Substitutions in a nanobody directed at dCTP deaminase

The nanobody covered a surface of dCTP deaminase formed by a loop and adjoining helical residues near the start of the chain, together with two loops from later in the sequence. All structures and effects on binding were computed, so they are plausible estimates and not measurements.

Target sequence: MVASTDVLDGIVHEPTQTEGRGVDLTVSEVYEITGPGRVDFGGGELEAAELSPHESGKRNADDDYEWWTLDAGQYLLEYNESIAAEAATVTLQTRDELLARGAFHPTLRLTTLDRVPLSVGGAGLTLKENARVSTVVDIER

Starting nanobody: DVQLQESGGGLVQAGGSLRLSCAASGSLLSMDTVGWWRQAPGKEREFVARIDDDGSTKLADSVKGRFTISIDSAENTLALQMNRLKPEDTAVYYCFAFRGRFYWGQGTQVTVSS

Folding the sequences together gives this model.
């Protein structure tokens, strides 16, 4: 099944994002979890975790682009893209190039592109602003 | 390093037309993507239109057939021609460009009265 960009808003550069087997999504922000949340059975005692943006920076003083330098740990990804207002369900996987470099998130079926967890392995990860980090591999309308 | 400035917003009656312009301090043709987003009061921002560097265009379904996006390379400006305007098109319209990072304008208000 070929994923279609029509169900996604905010595609940054369509030729690049569609060169593979799906539609690659780009990271707009990386968050640290700075305080615990709470999860219950009934829903009345749910509490959101505290989040803080992870700071980005230039690798070299004269670069135009910034990078997140991520130590091993858990983060949340926020995307530049969103699912269009139509009721669509997408299947989202970690981009293969991210997997190959020791980071991952679950395969997810989503109707909204809320923040997605990212697990970074023991060697850490350097992630460029607007890097392609996830791939939409299937769409159900 | 790219600065964007929108112009051409204003008040227009339903069914009317308006042309937005976005002047850039750097070459728009050197960008991977240029385009427009909008945000209506109390709503999330919404994609409107873009042009990729291969010349292909994309418009949101809500504006297809009514809006046209173009680049004037001689003037180095991005334009959004908006025809058959509806009250639901009322929003602040933002110009953007992308090349590894986003560059945004400050926005121009479009108000469509019934």
């Amino acid at each position: 099944m070929v994923a279609s960009t029509d169900v996604l808003d905010g595609i940054v550069h369509e030729p690049t994002q569609t060169e593979g087997r799906g539609v690659d999504l780009t990271v707009s922000e990386v968050y640290e979890i700075t305080g615990p949340g709470r999860v219950d059975f009934g829903g009345g005692e749910l509490e959101a975790a505290e989040l803080s943006p992870h700071e980005s920076g230039k690798r070299n003083a004269d670069d135009d682009y910034e990078w997140w330098t991520l130590d091993a740990g858990q983060y949340l990804l926020e995307y530049n893209e969103s699912i269009a207002a139509e009721a669509a369900t997408v299947t989202l996987q970690t981009r293969d190039e991210l997997l190959a470099r020791g980071a991952f998130h679950p395969t997810l079926r989503l109707t909204t592109l809320d923040r997605v967890p990212l697990s970074v392995g023991g060697a850490g990860l350097t992630l460029k602003e607007n890097a392609r980090v996830s791939t939409v591999v299937d769409i159900e309308r | 390093d790219v600065q964007l400035q929108e112009s051409g917003g204003g008040l227009v009656q339903a069914g009317g037309s308006l042309r937005l312009s976005c002047a850039a301090s750097g070459s728009l043709l050197s960008m991977d993507t240029v385009g427009w987003w909008r945000q209506a009061p109390g709503k999330e921002r919404e994609f409107v239109a873009r042009i990729d560097d291969d010349g292909s265009t994309k418009l949101a379904d809500s504006v297809k057939g009514r809006f046209t996006i173009s680049i004037d390379s001689a003037e180095n400006t991005l334009a959004l021609q908006m025809n058959r305007l509806k009250p639901e098109d009322t929003a602040v319209y933002y110009c953007f460009a992308f090349r590894g990072r986003f560059y945004w304008g400050q926005g121009t208000q479009v108000t469509v009265s019934s």

Numbering ran sequentially along each chain, without an antibody scheme. Initially, the binder's CDR1 and CDR2 lay mainly along target residues I11 to P15, while CDR3 reached target V12, D64, Y65, E129 and N130. Each variant was made from the best nanobody so far, the baseline, and compared with it.

1. D to L at position 32, in CDR1, ranked higher and became the baseline. Both side chains rested against target H13, and binder D52 now met that histidine too. Leucine probably offered the ring a better nonpolar surface, without the cost of partly burying a charge.

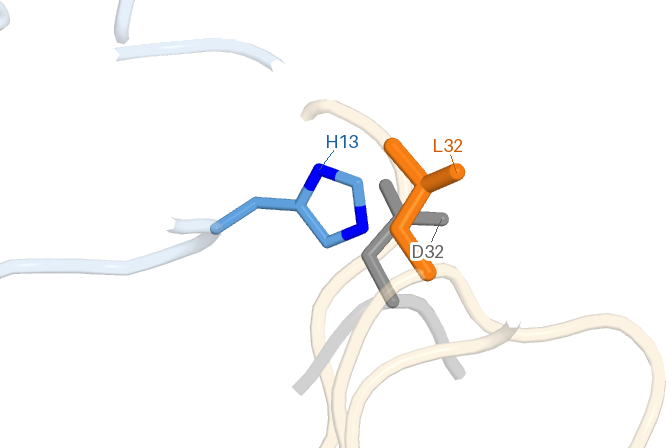
D to L at position 32 beside target H13, with the old side chain gray, the new one orange and the target blue. Dashes in these pictures mark polar contacts in a single prediction; only those that persist from model to model count as bonds in the text.

2. R to Y at position 50 (CDR2) with F to T at position 98 (CDR3) was expected to hurt greatly. Binder R50 had touched target I11 and formed a salt bridge with target E14, while binder F98 had covered target V12 and N130. The variant could not be placed reliably, perhaps for want of the charge, the ring at 98, or both.

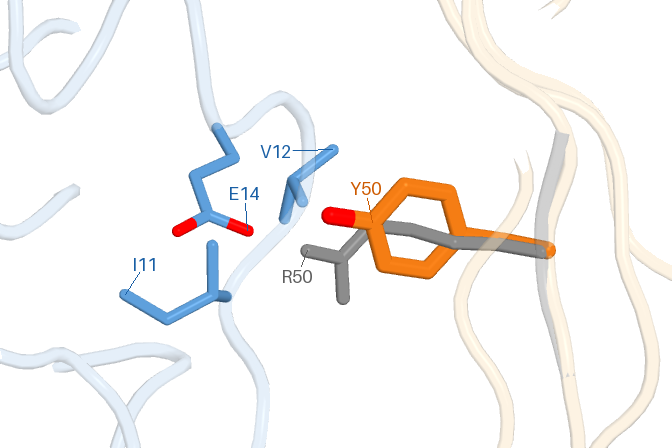
R to Y at position 50, overlaid on the baseline pose, with target I11, V12 and E14.

3. T to E at position 33, in CDR1, ranked far lower. The threonine had hydrogen-bonded to the backbone of target V12, and no dependable complex emerged without it. A longer, charged side chain presumably fitted poorly so near the target's main chain.

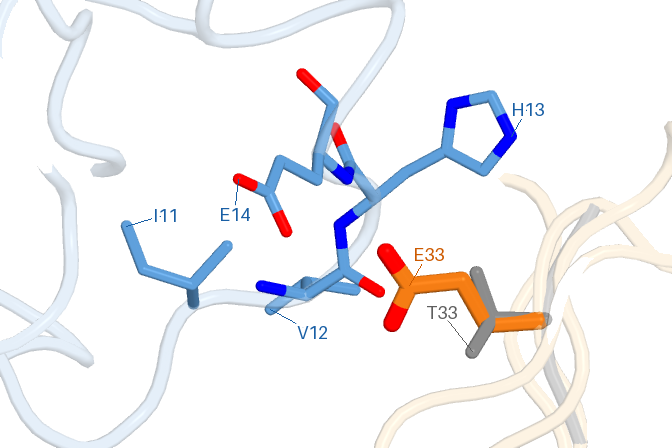
T to E at position 33, overlaid on the baseline pose, with target I11 through E14.

4. R to H at position 101, in CDR3, was expected to help and was carried forward. Histidine kept the hydrogen bond to the backbone of target D64 and replaced the salt bridge to target E129 with a hydrogen bond. Binder Y103 gained a hydrogen bond to target D64, and binder R50 one to the backbone of target I11, although contacts with target Y65 and N80 were lost. The compact ring may have let its neighbors settle more favorably.

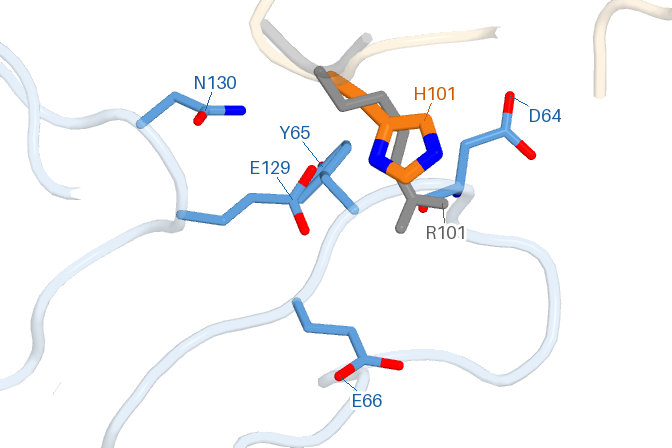
R to H at position 101 among target D64, Y65, E129 and N130.

5. With F to L at position 98, the nanobody was expected to be a much weaker binder. Phenylalanine had lain against target V12 and N130, whereas the leucine variant had no convincing placement. Hydrophobicity alone seemed insufficient, suggesting a need for the ring's size or flat shape.

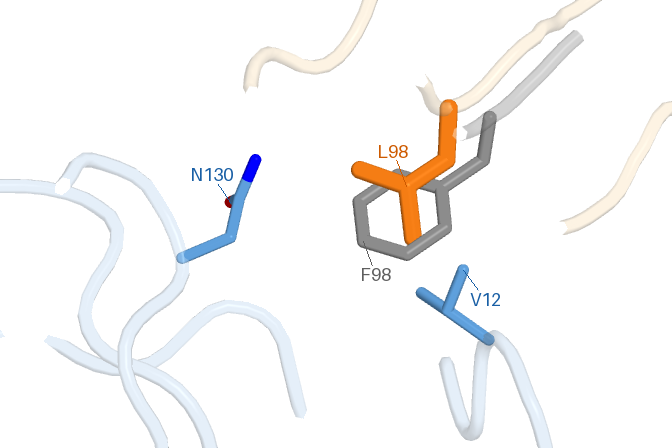
F to L at position 98 with target V12 and N130.

6. T to V at position 33 with H to R at position 101 ranked far lower. The replaced residues had hydrogen-bonded to target V12, D64 and E129, and the new pose was uncertain. This sequence differed from the well-placed variant 1 only at position 33. Since valine resembles threonine in shape but lacks its hydroxyl, the bond to the target V12 backbone probably mattered.

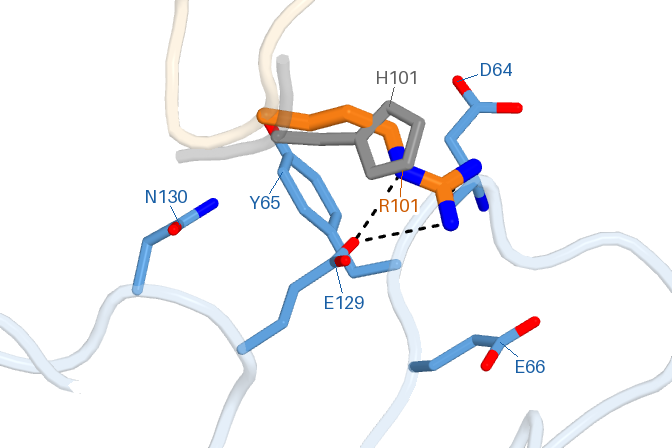
H to R at position 101 with target D64, Y65, E129 and N130.

7. L to F at position 32 with F to G at position 96 (CDR3) was expected to hurt severely. Binder L32 had leaned on target H13, and binder F96 had only grazed target V12. No reliable pose resulted. Crowding at 32 or lost support for CDR3 could have been responsible, but the two could not be separated.

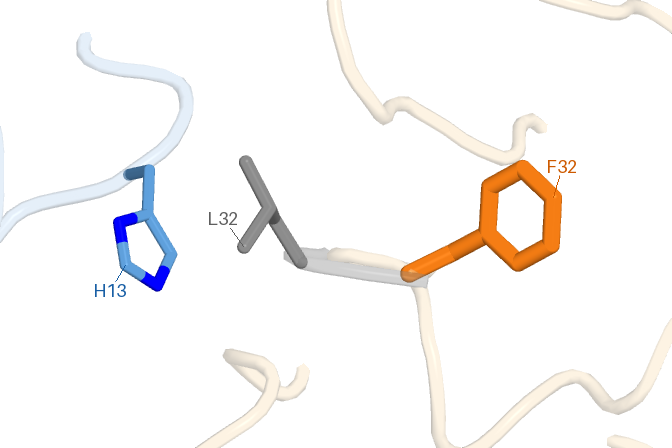
L to F at position 32, overlaid on the baseline pose, beside target H13.

8. Y to R at position 103, in CDR3, ranked lower. Tyrosine had pressed against target D64 and hydrogen-bonded to it. Arginine made no lasting target contact, and binder H101 lost its hydrogen bond to target E129. A complementary charge apparently could not replace a well-positioned ring and hydroxyl.

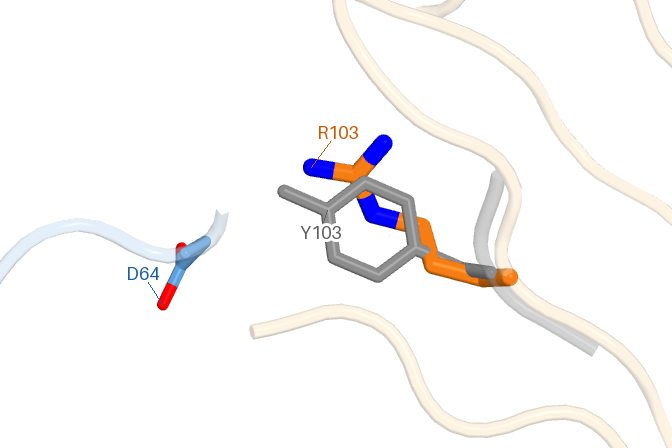
Y to R at position 103 with target D64.

9. R to K at position 50 with D to Y at position 54, both in CDR2, was expected to give a much stronger binder and became the baseline. Lysine retained the salt bridge to target E14 and the hydrogen bond to the target I11 backbone. Tyrosine lay against target P15, which aspartate had scarcely reached, while binder D52 and D53 packed less against target H13. Aromatic rings often pair well with proline, a plausible source of the gain, but neither substitution was tested alone.

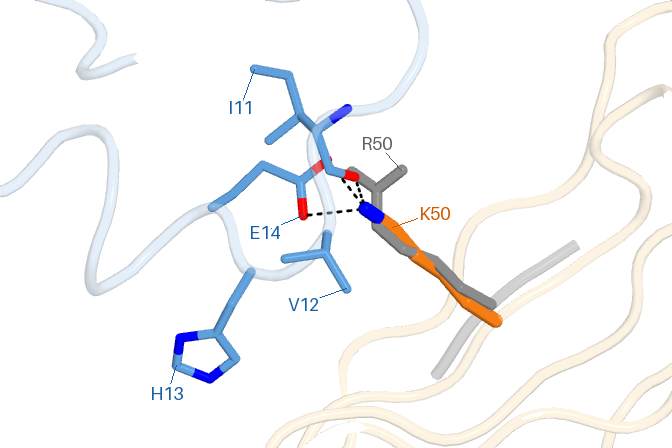
R to K at position 50 with target I11 through E14.

10. L to F at position 32 with H to R at position 101 ranked far lower. Binder L32 had met target H13, and binder H101 target D64, Y65 and E129, but the variant's contacts could not be trusted. Arginine had allowed a defined pose earlier, which cast suspicion on the bulky phenylalanine without isolating it.

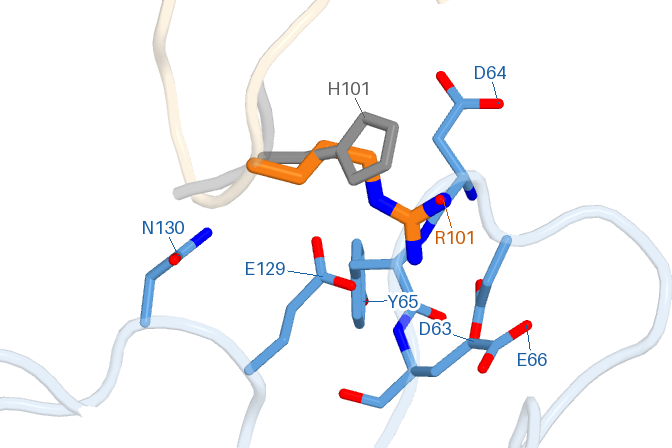
H to R at position 101, overlaid on the baseline pose, near target D64, Y65 and E129.

11. F to W at position 98 was expected to yield a weaker binder. Tryptophan still covered target V12 but lost target N130. Binder F102 also lost that asparagine, and binder H101 parted from target Y65. The larger ring may have nudged CDR3 out of place.

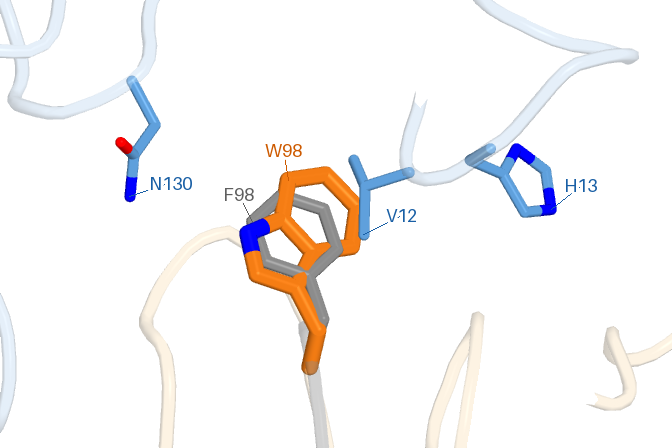
F to W at position 98 with target V12, H13 and N130.

12. T to G at position 33 was expected to hurt badly. Glycine only brushed target V12, losing threonine's hydrogen bond and packing, and binder K50 lost its bond to the target I11 backbone. New contacts from binder W37, F47 and F96 to target G10, D9 and V12, respectively, evidently did not compensate.

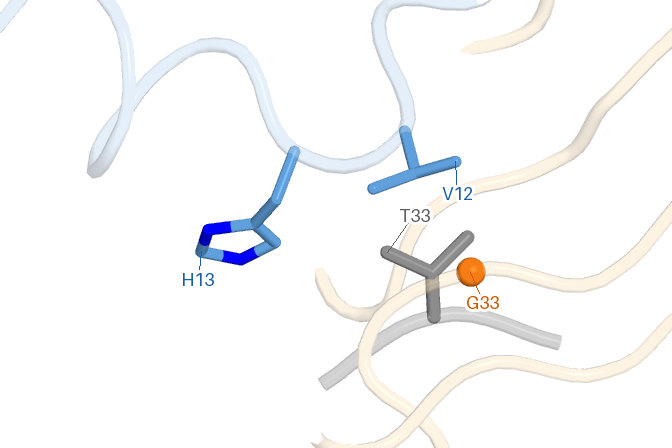
T to G at position 33 with target V12 and H13.

13. D to S at position 52, in CDR2, ranked far lower. The aspartate had made only glancing contact with target H13 and P15, yet the variant lacked a credible pose. The contacts did not explain this, though the aspartate may have helped shape CDR2.

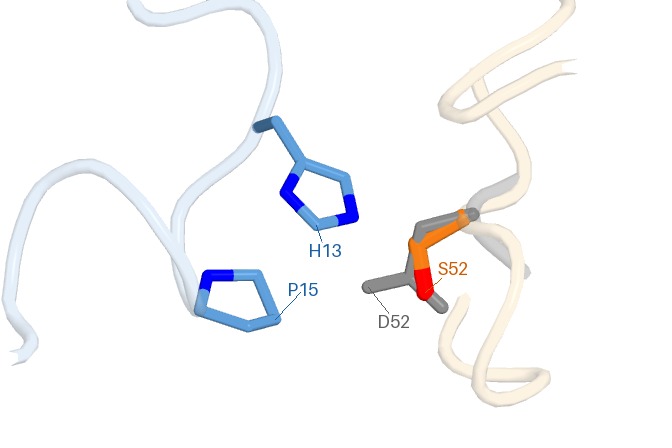
D to S at position 52, overlaid on the baseline pose, with target H13 and P15.

14. Combining D to Y at position 53 (CDR2) with G to N at position 100 (CDR3) was expected to produce a much weaker binder. Binder D53 had hydrogen-bonded to target H13, and the backbone of binder G100 to target N130. In a shifted pose, the new tyrosine met target V12, the asparagine found no steady partner, binder Y54 left target P15, and binder D1 left target D64. Either substitution could have driven the shift.

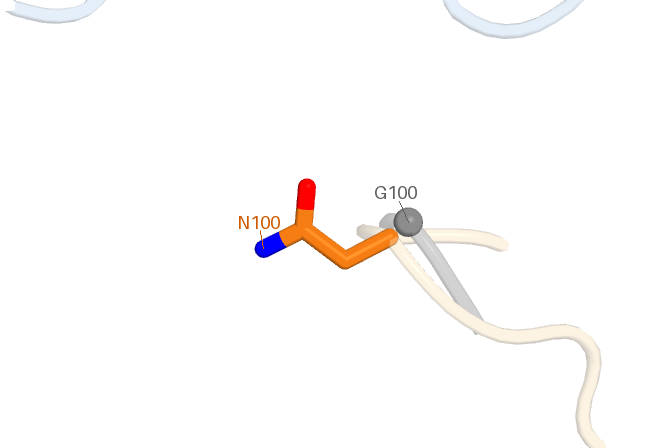
G to N at position 100, with the baseline binder overlaid on the new pose and no target residue near enough to draw.

15. F to W at position 98 with F to Q at position 102, both in CDR3, ranked far lower. Both phenylalanines had packed against target V12 and N130, and no trustworthy complex remained. Tryptophan alone had cost less and kept a pose in variant 11, so the further damage pointed to replacing the ring at 102 with a flexible, polar side chain.

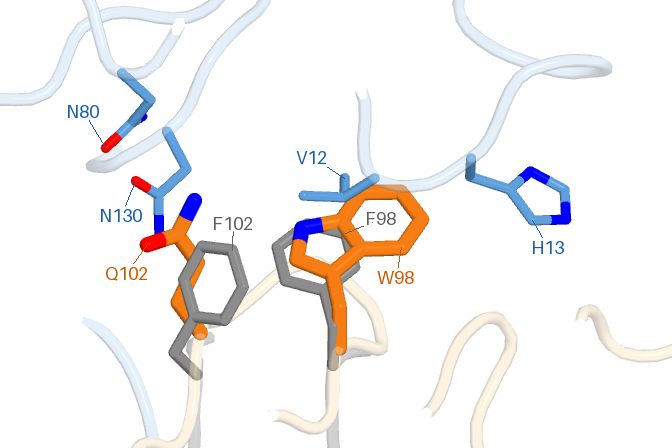
F to W at position 98 and F to Q at position 102, with target V12, H13, N80 and N130.

16. D to T at position 53 with F to I at position 98 was expected to hurt greatly. The replaced residues had supplied a hydrogen bond to target H13 and packing against target V12 and N130, and the variant's placement was unresolved. This echoed leucine at 98, although position 53 may have contributed.

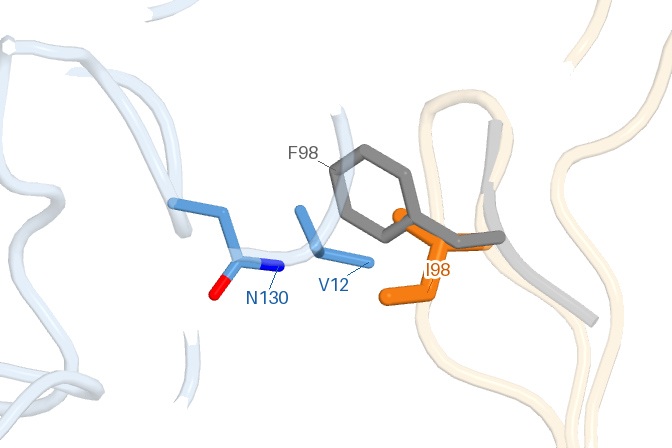
F to I at position 98, overlaid on the baseline pose, with target V12 and N130.

The best design was variant 9, which ranked far higher than the start and had a confidently predicted interface. It carried D to L at position 32, R to K at position 50, D to Y at position 54 and R to H at position 101.

Final nanobody: DVQLQESGGGLVQAGGSLRLSCAASGSLLSMLTVGWWRQAPGKEREFVAKIDDYGSTKLADSVKGRFTISIDSAENTLALQMNRLKPEDTAVYYCFAFRGHFYWGQGTQVTVSS

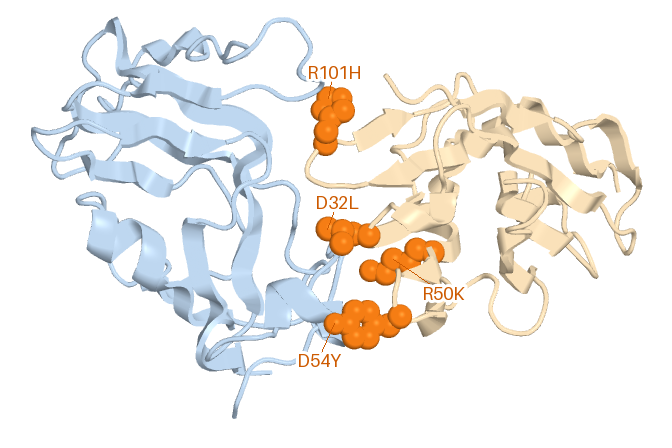
The final complex, with the target pale blue, the binder pale orange and side chains that differ from the start as orange spheres.

Overall, the predictions favored a binder that enclosed target V12, with threonine at 33 bonding to its backbone and phenylalanines at 98 and 102 covering it and target N130. Alongside, they favored leucine at 32 and aspartate at 53 against target H13, and, as a pair, lysine at 50 for target E14 and tyrosine at 54 for target P15. Near the acidic target residues D64 and E129, hydrogen-bonding rings (binder H101 and Y103) were preferred to arginine. The predictions disfavored replacing binder T33, D52 or F102, and using an aliphatic or larger side chain at 98. Phenylalanine at 32 and replacements of binder D53, F96 or G100 also ranked poorly, but were tested only in combinations.